# Mutations in a minibinder against Prochlorococcus ribosomal protein S18-alanine N-acetyltransferase

Target sequence: MLKHDIQAMEVIHLGPEQINACMELNQLALNGLWSKQQWIQELIDSRSLCMGVLKSSTLLALACGWLVVDELHLTAIGVHPQHRRQGLARLLLSKLLEQGQRTGAIHATLEVARNNSAARGLYESCGFKTAGCRHHYYSNGQDALIQWRSLGKQAEPRQKI

Starting binder sequence: SLLEATLARAESFRIPEIRKEGLRLFRMFGDRVERANMSNPDNVEYLREMADRYFEKIEALEQ

The target is the ribosomal protein S18-alanine N-acetyltransferase of Prochlorococcus, and the 63-residue minibinder meets it with helix 2, helix 3 and the loop between them. Helix 2 faces target residues including Q41, D45, R47 and W66. The binder's loop runs along the target's H135 to S139 loop. Helix 3 reaches from target R134, Y137 and I146 to a patch where nonpolar V68 and V69 adjoin acidic D70 and E71.

All structures here, and all gains, losses and ties, are computed rather than measured. Each variant adds one binder mutation to the running best, initially the starting design.

## I58H

Binder I58, in helix 3, only grazes target V68 and V69. My read on the prediction for I58H is a large loss of affinity. The variant cannot be placed reliably on the target and is set aside. A polar ring may suit the valines poorly or disturb the binder's own packing; such light contacts do not explain the size of the loss.

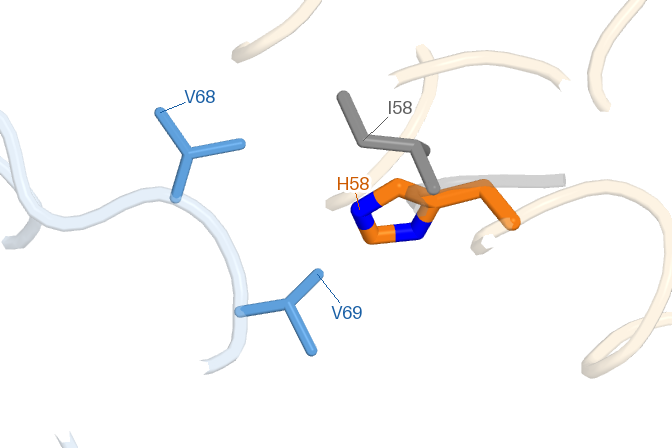
I58H is laid onto the earlier design's pose, with the old side chain gray, the new one orange and target V68 and V69 blue. In every panel, a dashed line is a polar contact in that particular model; the text counts only contacts that most of the models share.

## F29N

Binder F29, in helix 2, has no lasting contact with the target. For the F29N variant, predicted binding is essentially unchanged. Asparagine makes no consistent contact either, which probably explains the tie, and F29 stays.

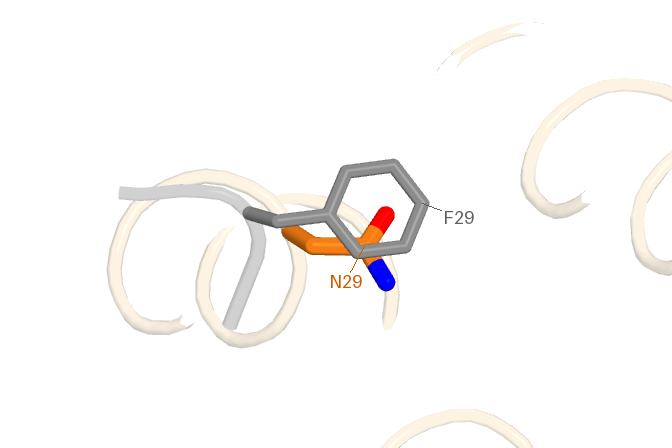
F29N is shown with no target residue near enough to draw.

## K57N

Binder K57, in helix 3, rests against target V69 and forms a salt bridge with D70. K57N makes for a worse predicted binder. No dependable bound arrangement emerges, and lysine stays. Short, neutral asparagine probably gives up both the charge pairing and the reach across the valine.

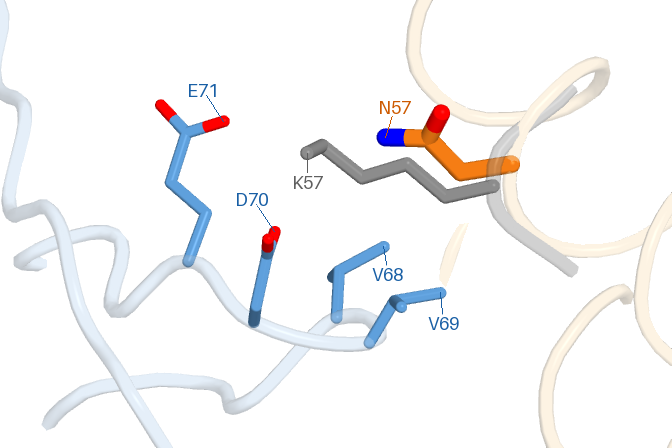
K57N is shown with target V68, V69, D70 and E71.

## N37D

Binder N37, in the loop, shares a backbone hydrogen bond with target Y137. If N37D is introduced, binding is expected to stay about the same. The bond survives, as suits a contact that uses no side chain, while binder E21 now lies near the like charge of target D45. The running best is unchanged.

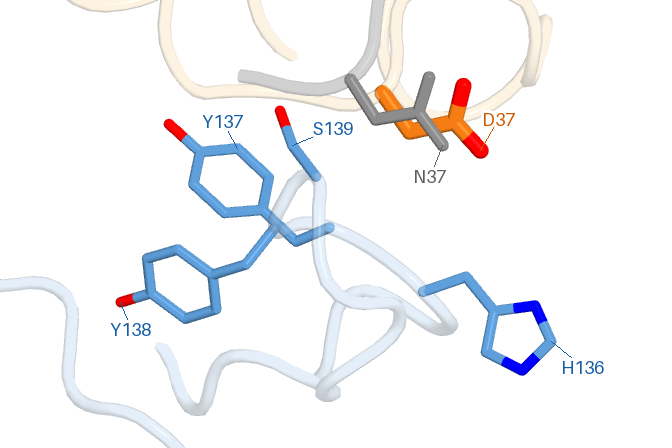
N37D is shown with target H136, Y137, Y138 and S139.

## D31G

Binder D31, in helix 2, brushes target W34 and Q38. The computed change in binding for D31G is negligible. Glycine keeps only a faint contact with target Q38, suggesting that the aspartate adds little. The mutation is not carried forward.

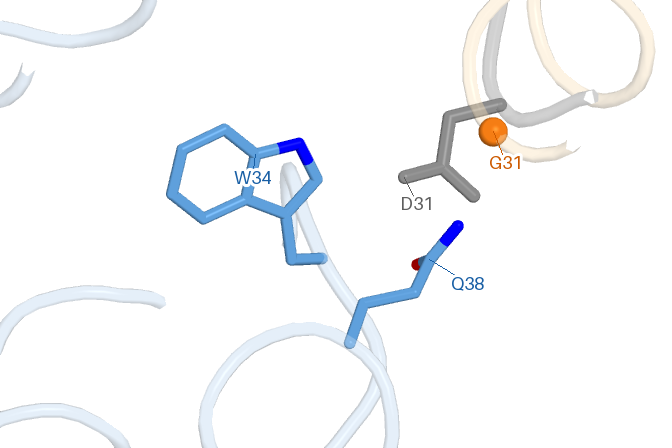
D31G appears beside target W34 and Q38.

## K57Y

This variant puts tyrosine in place of the binder lysine that contacts target V69 and D70. Following K57Y, predicted binding is reduced. The binder's placement becomes uncertain, and K57 stays. Since both a small and a large neutral residue fare worse, the lost positive charge is the likeliest common cause.

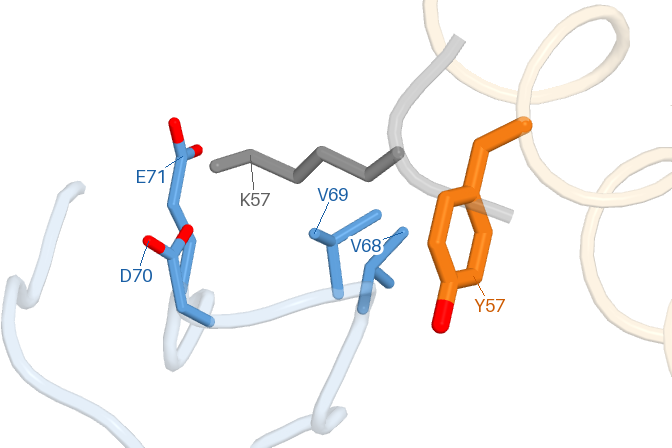
K57Y appears beside target V68, V69, D70 and E71.

## I58A

Here binder I58, lightly touching target V68 and V69, shrinks to alanine. I read the prediction for I58A as a loss of affinity. There is no trustworthy bound model, and isoleucine stays. Together with I58H, this suggests a need for nonpolar bulk, whether for the interface or for the binder's fold.

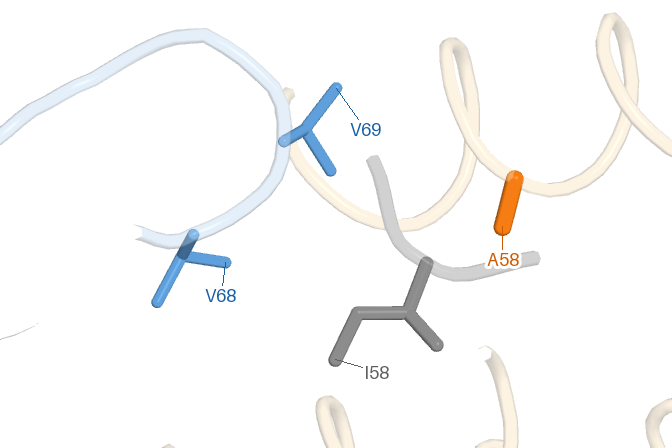
I58A is drawn with target V68 and V69.

## Y46Q

Binder Y46, in helix 3, hydrogen-bonds to target E111 and lies against R134, Y137 and I146. For the Y46Q variant, modelled binding deteriorates. The complex is too uncertain to assign contacts, and Y46 is retained. Glutamine can form hydrogen bonds, but probably cannot replace the ring's broad packing surface.

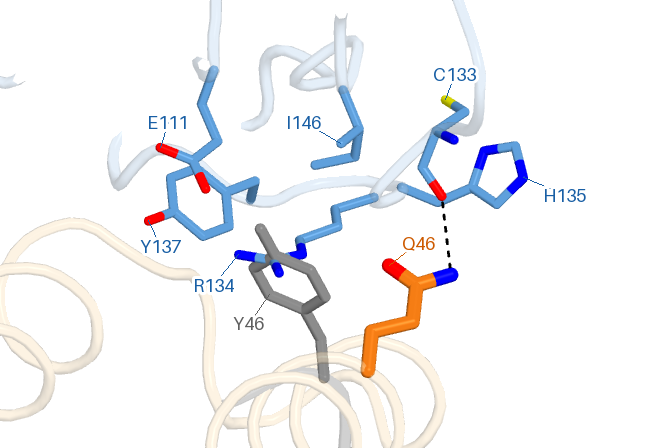
Y46Q is drawn with target E111, C133, R134, H135, Y137 and I146.

## A36V

Binder A36, in the loop, sits against target Y137. A36V makes for a better predicted binder and becomes the running best. Valine touches the same tyrosine, so the gain may come from covering its ring more fully or from a branched side chain steadying the binder's loop.

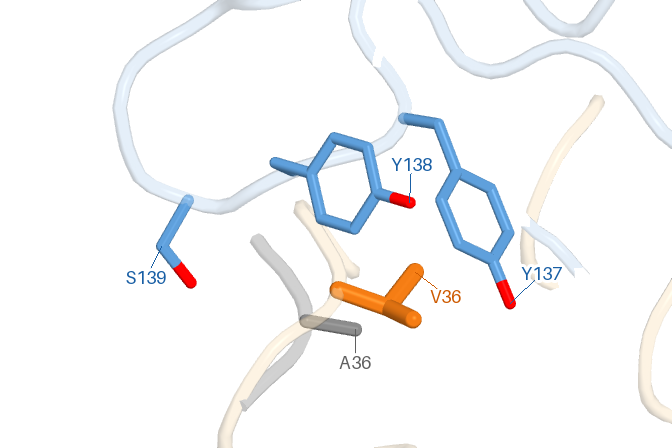
A36V is shown with target Y137, Y138 and S139.

## M28Y

In the running best, binder M28 in helix 2 contacts target W66 and H73. With M28Y introduced, binding is expected to remain much the same. Tyrosine meets the same two rings, apparently doing no more than methionine, and M28 stays.

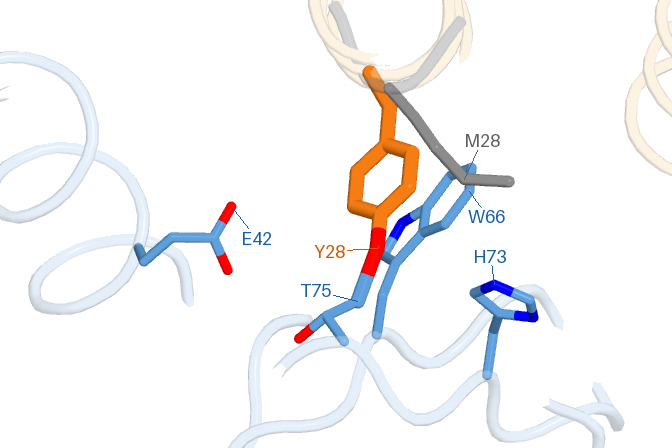
M28Y is shown with target E42, W66, H73 and T75.

## Y54F

Binder Y54, in helix 3, presses against target V68 and E71 and hydrogen-bonds to E71 and H73. The computed effect of Y54F on binding is close to none. Phenylalanine loses the hydrogen bonds but lies against all three residues, which suggests that the hydroxyl brings little net benefit. The running best does not change.

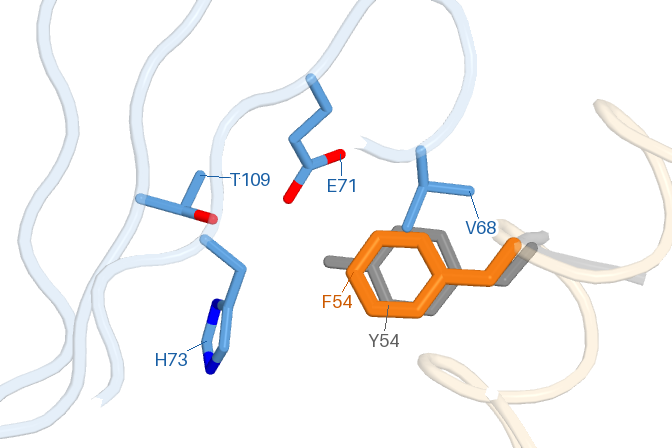
Y54F appears beside target V68, E71, H73 and T109.

## R53W

Binder R53, in helix 3, forms a salt bridge with target E71. Following R53W, predicted binding is largely unaltered. Tryptophan leans on that glutamate instead, so either packing compensates or the bridge is worth little. R53 stays.

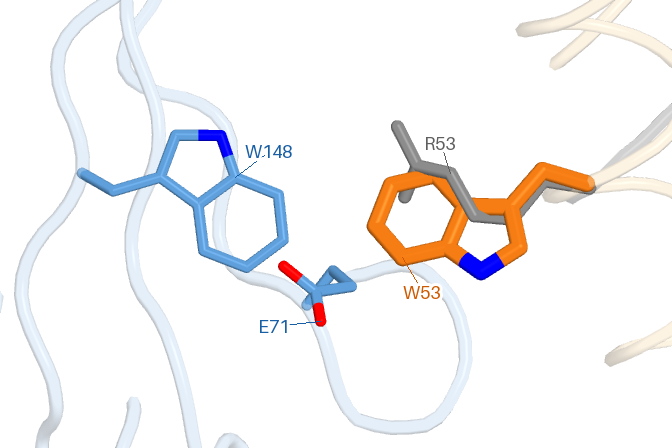
R53W appears beside target E71 and W148.

## E21M

Binder E21, in helix 2, lies along target R47 and forms a salt bridge with it. My read on E21M is a predicted gain in affinity. Methionine keeps the packing without the bridge, and binder N43 picks up a hydrogen bond to the backbone of target Y137. A neutral chain may suit the arginine's hydrocarbon stem while avoiding repulsion from nearby target D45. The running best is now E21M/A36V.

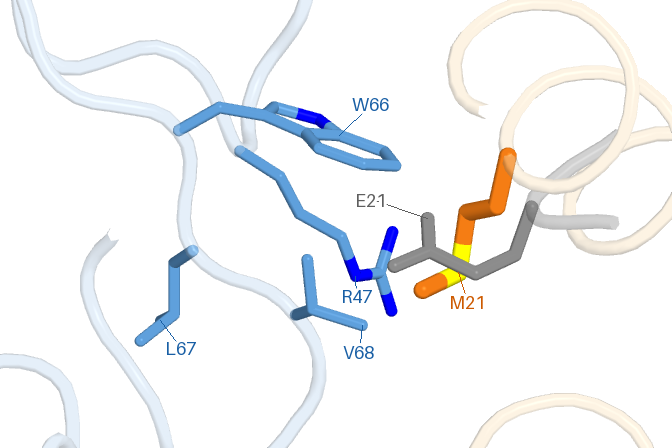
E21M is drawn with target R47, W66, L67 and V68.

## R53N

Binder R53, still paired with target E71, becomes asparagine. For the R53N variant, predicted binding holds about level. Asparagine has no persistent target contact, so the salt bridge appears dispensable even without replacement packing. The mutation is not kept.

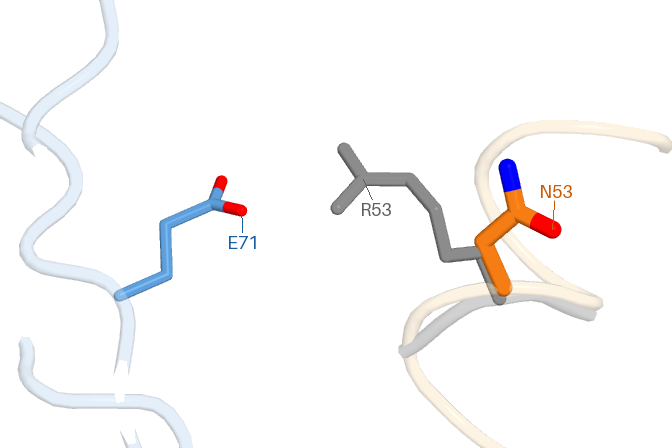
R53N is drawn with target E71.

## N37D

N37D is now made on E21M/A36V, where binder N37 still shares its backbone hydrogen bond with target Y137. If it is introduced here, binding is expected to improve. The backbone bond remains, and binder R27 gains a hydrogen bond to target Q41 relative to the running best.

Local contacts do not explain why the same mutation tied earlier. An added negative charge may be easier to accommodate once binder E21 is gone, but the backgrounds also differ at position 36. The running best becomes E21M/A36V/N37D.

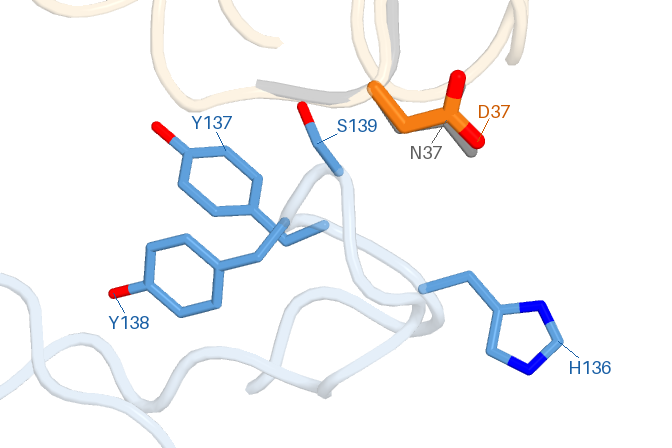
N37D appears beside target H136, Y137, Y138 and S139.

## Y54L

Binder Y54 now rests on target V68 and E71 and hydrogen-bonds to E71. The computed change in binding for Y54L is an increase, and the mutation is kept. Leucine fits against target V68 and H73. Binder K57 adds a salt bridge to target E71, while binder V36 loses a backbone hydrogen bond to target S139. Because removing the hydroxyl alone was neutral on an earlier background, the gain may reflect leucine's smaller size, which could let the lysine reach the glutamate.

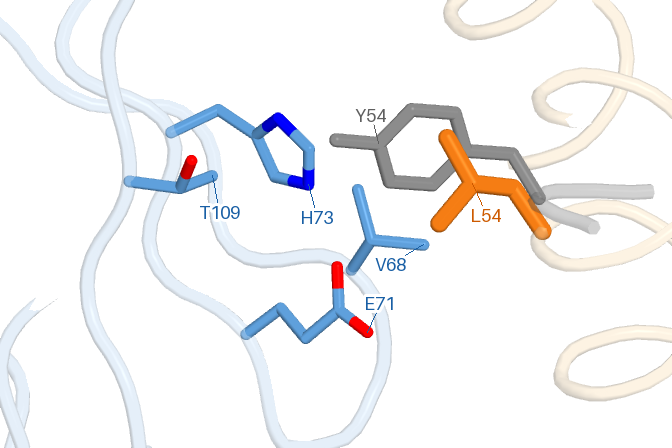
Y54L is shown with target V68, E71, H73 and T109.

## The resulting design

The overall best is E21M/A36V/N37D/Y54L, with a confidently modelled interface and far better predicted binding than the start.

Final binder sequence: SLLEATLARAESFRIPEIRKMGLRLFRMFGDRVERVDMSNPDNVEYLREMADRLFEKIEALEQ

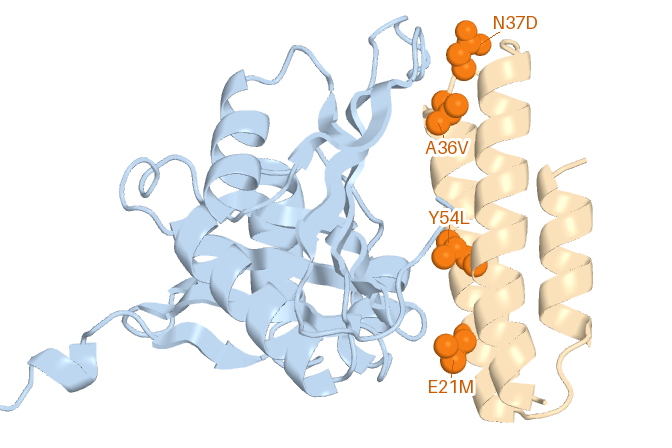
The whole final complex shows the target in pale blue and the binder in pale orange, with side chains that differ from the start as orange spheres.

## What this target wants from a binder

At the target's V68 to E71 patch, the predictions favor aliphatic side chains around a long, positive one. Binder L54, I58 and L61 cover the valines, while K57 pairs with target D70 and E71. Earlier in helix 3, they favor aromatic Y46 against target R134, Y137 and I146.

In the binder's loop, they favor valine at 36 against target Y137 and, alongside E21M/A36V, aspartate at 37. Binder R35, D37 and N43 hydrogen-bond to the backbone of the target's loop. In helix 2, methionine is preferred to glutamate at 21, despite the neighboring target R47. Binder R24 and R27 pair with target E42, and binder R32 with target E111, though no variant tests these arginines.

The predictions argue against neutral replacements for binder K57, small or polar residues at 58, and trading the ring at 46 for glutamine. Binder positions 28, 29, 31 and 53 tolerate the mutations tried, with no predicted benefit.